The binder covered a patch of a PRC-barrel domain-containing protein from an unclassified Nocardioides, where helices bearing leucines, a tryptophan and several basic side chains lie beside strands and loops. It was an 81-residue minibinder that met this surface mainly through its first helix and its third and fourth strands.

Target sequence: MSGDSDERRENRLEGRIDGALHLLDRQLIDCDGALLGKVDDVELTQVGERLAITAVLTGPAALLARLGGRTGGALVRKWAELKPAEPHRTRPWRIGMEDVDRLDSALHLSVRRDGVLRRDREGHRLSRLTGMAVLGPEGERIGRVLDARFEPGADGSMVLCSLIVGHGRPGSLLGYDRRGDQGPWLVRTVVRRLHRHTVIAGAEAAEISWAESTIRLRERPSEAPAHAFG

Starting binder: MSELTEAEKKALQFVADFQKVLEDYAKENGLKFKVEPLGDLGEGQVAKINFYLGDILIRANIYRNPFDKDIAHVRYYLYRL

This is the structural model for those sequences.
Amino acid sequence: MSGDSDERRENRLEGRIDGALHLLDRQLIDCDGALLGKVDDVELTQVGERLAITAVLTGPAALLARLGGRTGGALVRKWAELKPAEPHRTRPWRIGMEDVDRLDSALHLSVRRDGVLRRDREGHRLSRLTGMAVLGPEGERIGRVLDARFEPGADGSMVLCSLIVGHGRPGSLLGYDRRGDQGPWLVRTVVRRLHRHTVIAGAEAAEISWAESTIRLRERPSEAPAHAFG
Amino acid sequence: MSELTEAEKKALQFVADFQKVLEDYAKENGLKFKVEPLGDLGEGQVAKINFYLGDILIRANIYRNPFDKDIAHVRYYLYRL
Repeated sequence: MSGDSDERRENRLEGRIDGALHLLDRQLIDCDGALLGKVDDVELTQVGERLAITAVLTGPAALLARLGGRTGGALVRKWAELKPAEPHRTRPWRIGMEDVDRLDSALHLSVRRDGVLRRDREGHRLSRLTGMAVLGPEGERIGRVLDARFEPGADGSMVLCSLIVGHGRPGSLLGYDRRGDQGPWLVRTVVRRLHRHTVIAGAEAAEISWAESTIRLRERPSEAPAHAFG
Repeated sequence: MSELTEAEKKALQFVADFQKVLEDYAKENGLKFKVEPLGDLGEGQVAKINFYLGDILIRANIYRNPFDKDIAHVRYYLYRL
């Protein structure tokens, strides 16, 4: 089937993406086709009034932190303590979105891999956002963040537009080996089953507390159909 | 291809360091820990290893760079079982 939506030049960054579903675990490929790892976590930074994807993170310090809580922190700390002269063990390697060309089945960089990895900067992580408790306007527990949806903003950055809220596993823990194991069809099927009985909350209605790992909604969200995640 | 390159040896040592971190954590927290090397290697793969830490599976894949034999890659995948 030529000329349909399966064209290899498709770029998901030109439309809406779900951070965990579409960006986590993607191969990192430089402009010459050389592999340099995979997206282990995603950096989020406040840009004006909206939270934006500003970088992707790679390496064990990024991956282990996705476990969250005491487990994630303890493992990252042990990783760093094993060779304390290697400061990147405490902070993962960072690739800024300014060096990203496009997203399809992989994340393609616009530069060569030599020197593209930088020390992590202080920012928020998608893995911290996913799993946060979501509270309604009267403090009632609605669920937790399963994934976050981003859209292109006016300046071309990918900005948070909505949160997928439910009771399943956070999407940041749905890892898979993309080489020959699971395709997008299987990922979509698993995500639909995990996100059954979910709602979508607009980002403008959400107050995020990073310190408390909670989100308060100003209004009660409506349920979303499962296919809206695909 | 019987001998590992220096890059491949470094990648294996990196994974061994990772294994030690997981194993020490498991011992300190009373978690079961298991290492499972996999034999279903694809083209360009040097090793594929599962680490089971309680209800967490972490898979380490080591790849030879197809364009530069002085480079090897380690990719980790995380699953909660």

All structures and outcomes described here were predicted by a model, and none was measured experimentally. Each candidate was built from and compared with the template, the best design up to that point.

Y25A, in the binder's first helix, was predicted to be severely damaging. Tyr25 had hydrogen-bonded to the target's Thr71 and rested against Ala74, Leu75 and Lys78. With alanine, no reliable bound arrangement emerged, suggesting that the ring and its hydroxyl anchored this part of the helix.

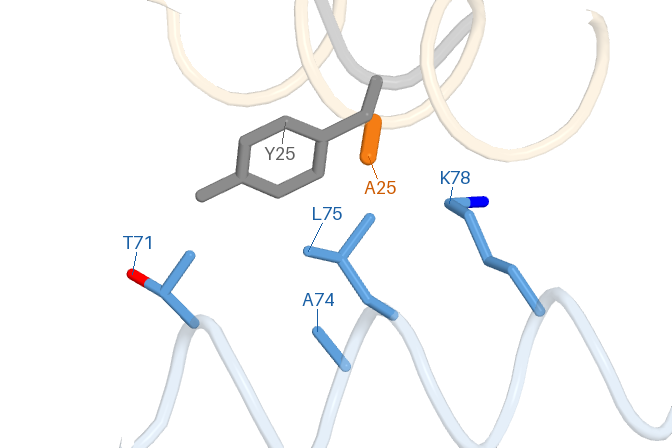
Y25A beside Thr71, Ala74, Leu75 and Lys78, with the old side chain gray, the new one orange and target residues blue. Each close-up shows one of several predicted models, with close polar atoms joined by dashes; the discussion ignores those that don't recur across predictions.

The V21D candidate was predicted to bind far worse. Val21, one turn earlier, had nestled against the target's Lys78 and Trp79, and the variant could not be placed with confidence. Burying a carboxylate there probably cost more than the nearby lysine could repay.

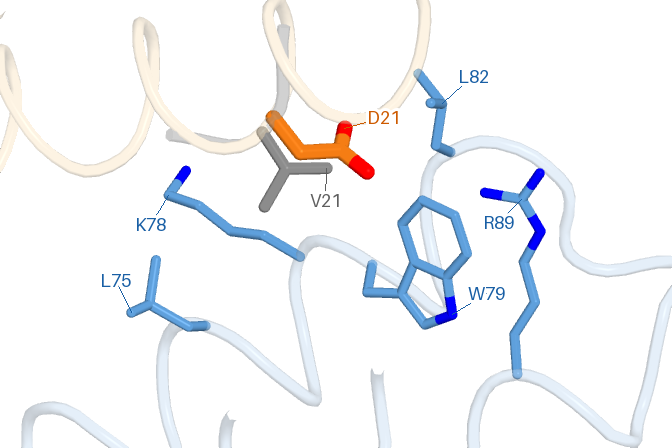
V21D laid onto the template's pose, near target Lys78, Trp79 and Leu82.

At the binder's C-terminus, L81A was predicted to be tolerated, with no gain. Both residues hydrogen-bonded to target Arg169 through the backbone, so the side chain appeared dispensable. Binder Arg80 lost its bond to that arginine, and Arg59 its salt bridge to target Asp181, at no evident cost.

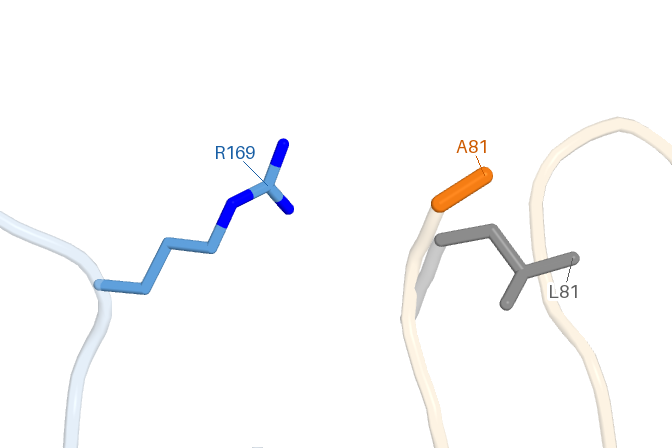
L81A next to target Arg169.

V21Y was predicted to be highly damaging. Valine's fit against target Lys78 and Trp79 gave way to an uncertain placement of the binder. Together with the aspartate result, this suggested a site suited to a compact, nonpolar side chain.

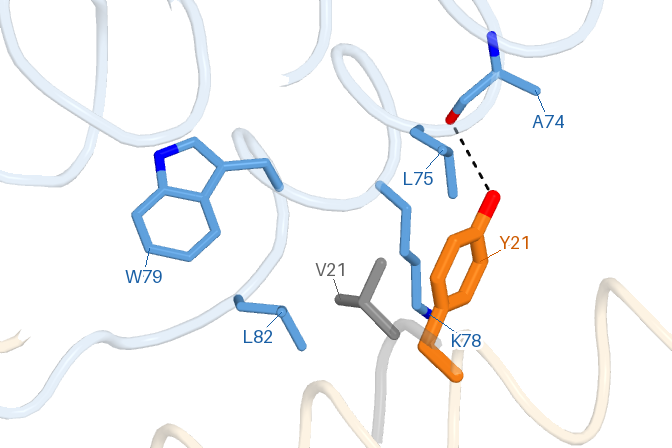
V21Y among target Leu75, Lys78, Trp79 and Leu82.

Predicted binding was about unchanged by I71K+Y77T. In a binder loop, Ile71 had leaned on target Arg113, whereas lysine only grazed Ala34. On the fourth strand, threonine kept a faint touch on target Lys38, where Tyr77 had also reached Tyr176 and Asp177. Several polar links vanished elsewhere, and the contacts did not explain why these losses mattered so little.

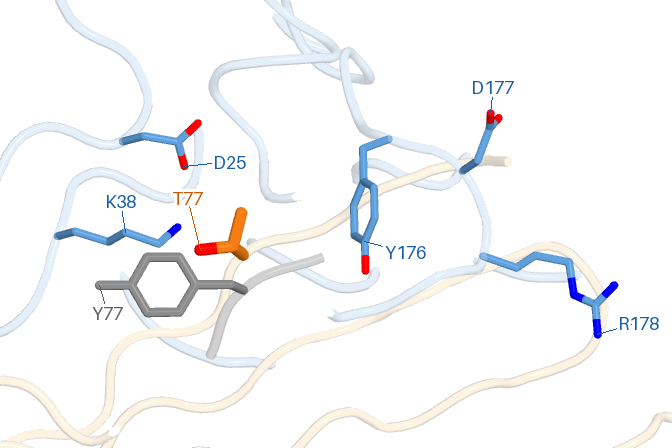
Y77T near target Lys38, Tyr176 and Asp177.

The loop edit N65W was predicted to be neutral. Asn65 had skimmed the target's Ala34, Leu35 and Arg113, while tryptophan settled onto Leu35. That packing and a new hydrogen bond from binder Arg75 to target Gln27 may have been offset by lost salt bridges to target Arg113 and Asp181.

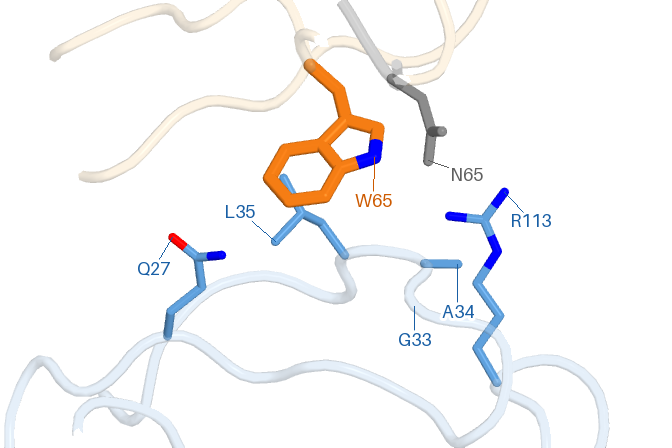
N65W beside target Ala34, Leu35 and Arg113.

F14D, in the first helix, was predicted to be advantageous, and this candidate became the template. Phe14 had lain against target Pro60 and Trp79. Aspartate instead formed a salt bridge with Arg89, despite sitting near the like charge of Glu86, so this partly basic edge seemed to suit an acid. Elsewhere, binder Gln45 replaced Arg59 as the partner of target Asp181, and binder His73 lost a hydrogen bond.

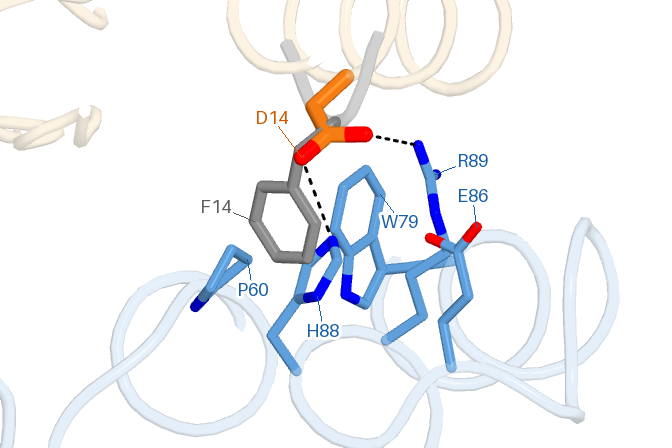
F14D with target Pro60, Trp79, Glu86 and Arg89.

With N65D added, the design was predicted to bind far better, and the edit joined F14D in the template. Where asparagine had only brushed target Leu35, aspartate made a salt bridge with Arg113, although binder Gln45 let go of target Asp181. The two side chains are nearly the same size, and tryptophan's bulk had brought nothing, so charge was the likely cause.

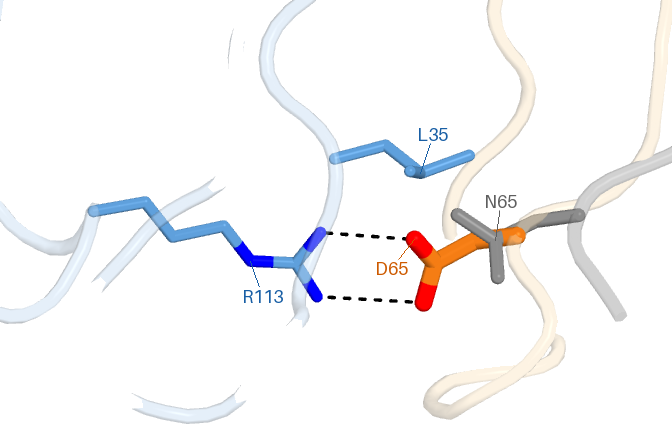
N65D beside target Leu35 and Arg113.

D14E was predicted to be tolerated, and the template kept aspartate. The longer glutamate lay against target Trp79, giving up both the Arg89 salt bridge and the close approach to Glu86. Either acid served, so that particular bridge did not seem essential.

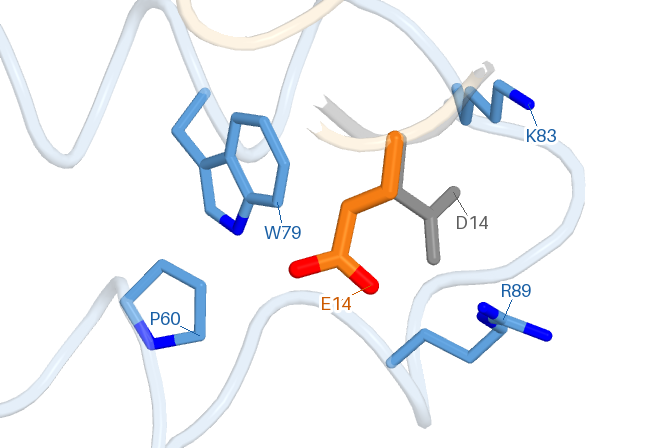
D14E near target Trp79, Lys83 and Arg89.

The E8D candidate was predicted to bind much like the template. Neither side chain, early in the first helix, made lasting contact with the target, which probably explained the indifference.

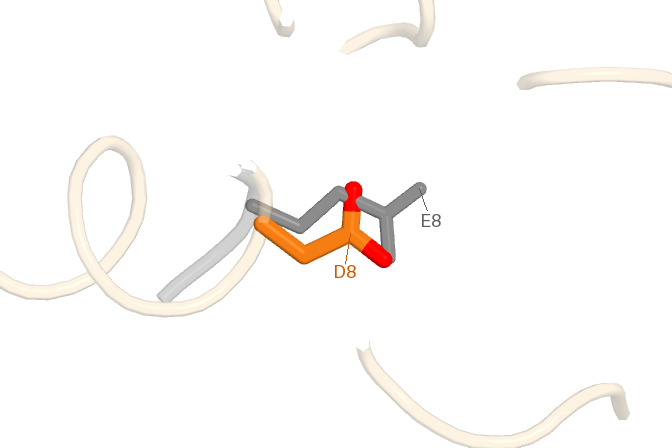
E8D, with no target residue close enough to be drawn.

On the third strand, I56V made no appreciable difference to predicted binding. Valine reached target Leu67 just as isoleucine had, so the extra carbon appeared unnecessary.

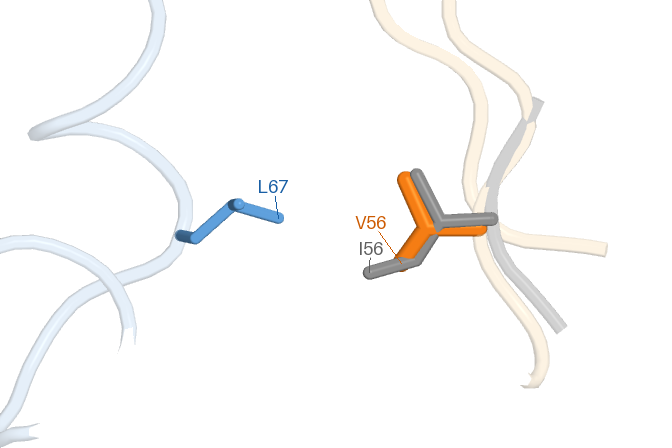
I56V next to target Leu67.

R80Y, on the fourth strand, was predicted to be tolerated and was not carried forward. Tyrosine preserved the packing against target Arg169 without placing two positive charges together, and binder Asp55 gained a salt bridge to that arginine. Why this brought no benefit was unclear from the contacts.

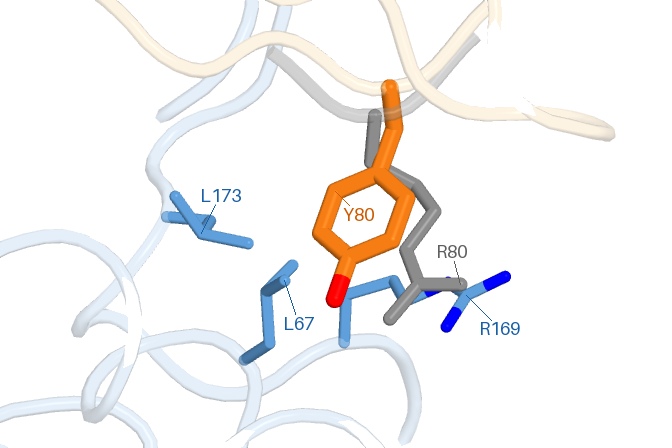
R80Y with target Leu67, Arg169 and Leu173.

For I71D+Y79H, predicted binding stayed level. Binder position 71 lost its marginal contact with target Arg113, while His79 met target Leu174 and Tyr176 in place of tyrosine's contact with Gly175. Binder Leu78 and Arg80 picked up target Leu173, and binder His73 left target Leu35. The rearrangement looked like an even trade.

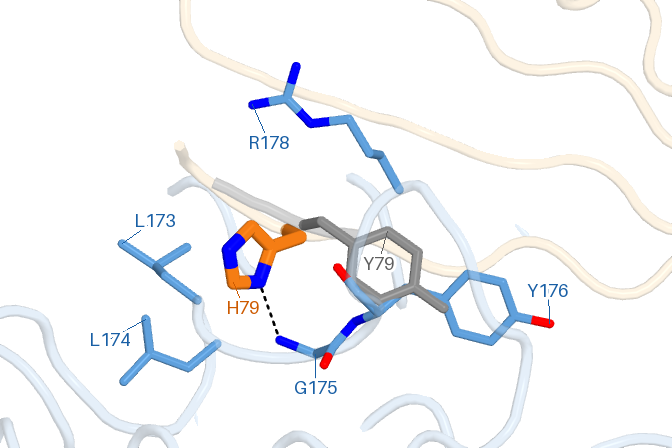
Y79H along target Leu173, Leu174, Gly175 and Tyr176.

The F18Y candidate was predicted to bind worse. Both rings reached from the first helix to target Pro60, Leu64 and Trp79, so the contacts alone did not account for the drop. The added hydroxyl may have been poorly accommodated in those nonpolar surroundings.

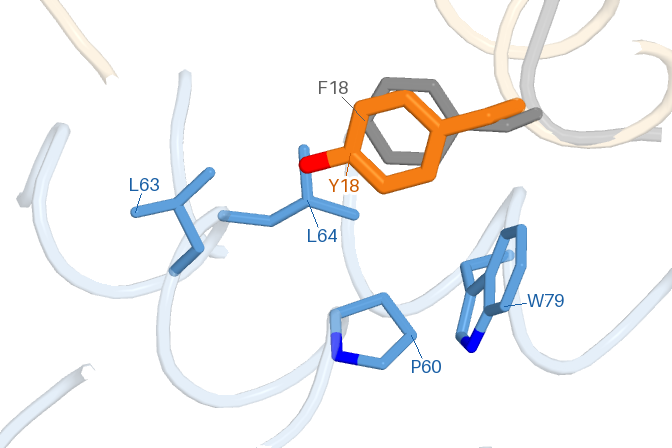
F18Y among target Pro60, Leu63, Leu64 and Trp79.

I58F+R75L was predicted to be advantageous, and both edits entered the template. On the third strand, Ile58 had scarcely reached target Leu63 and Leu64, whereas phenylalanine pressed against both. On the fourth, Leu75 gave up arginine's hydrogen bond to target Gln27 but stayed against that residue and added Gly37. Binder Arg80 gained a backbone hydrogen bond with target Leu173, while binder Pro66 and Tyr76 lost contact with target Leu35 and Leu63, respectively. Fuller nonpolar packing was a plausible cause, though neither edit was tested alone.

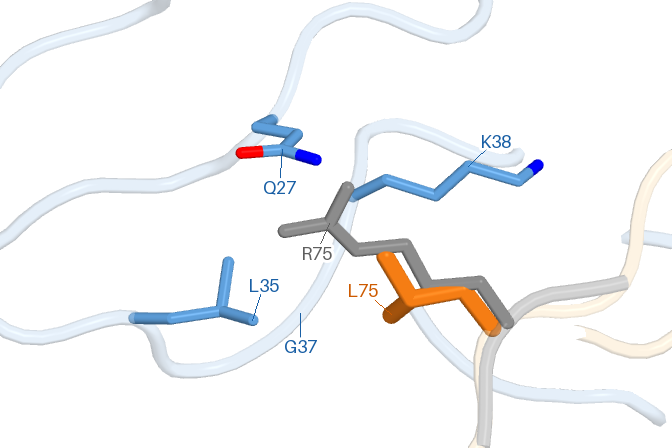
R75L beside target Gln27, Leu35, Gly37 and Lys38.

The best design of the series carried F14D+I58F+N65D+R75L. It was predicted to bind far better than the start, with a confidently modelled interface.

Final binder: MSELTEAEKKALQDVADFQKVLEDYAKENGLKFKVEPLGDLGEGQVAKINFYLGDILFRANIYRDPFDKDIAHVLYYLYRL

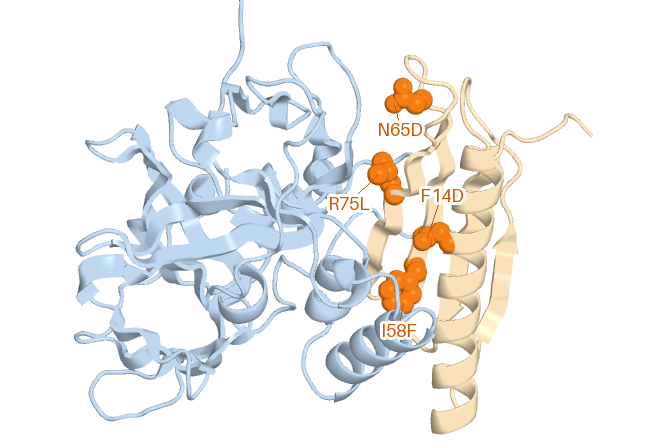
The whole final complex, with the target pale blue, the binder pale orange and side chains that differ from the start as orange spheres.

Overall, the predictions favored a binder helix fitted closely to the target surface around Leu75, Lys78 and Trp79, with phenylalanine at binder position 18, a compact nonpolar valine at 21 and tyrosine at 25. They also favored acids at binder position 14, near target Arg89, and especially at 65, facing target Arg113. On the binder's strands, the hydrophobic Phe58 and Leu75 were preferred as a pair, while positions 8, 56, 71, 77 and 79 to 81 accepted the substitutions tried. The changes to avoid, by these predictions, were a hydroxyl on the ring at 18, an acid or a bulky ring at 21, and cutting back the tyrosine at 25.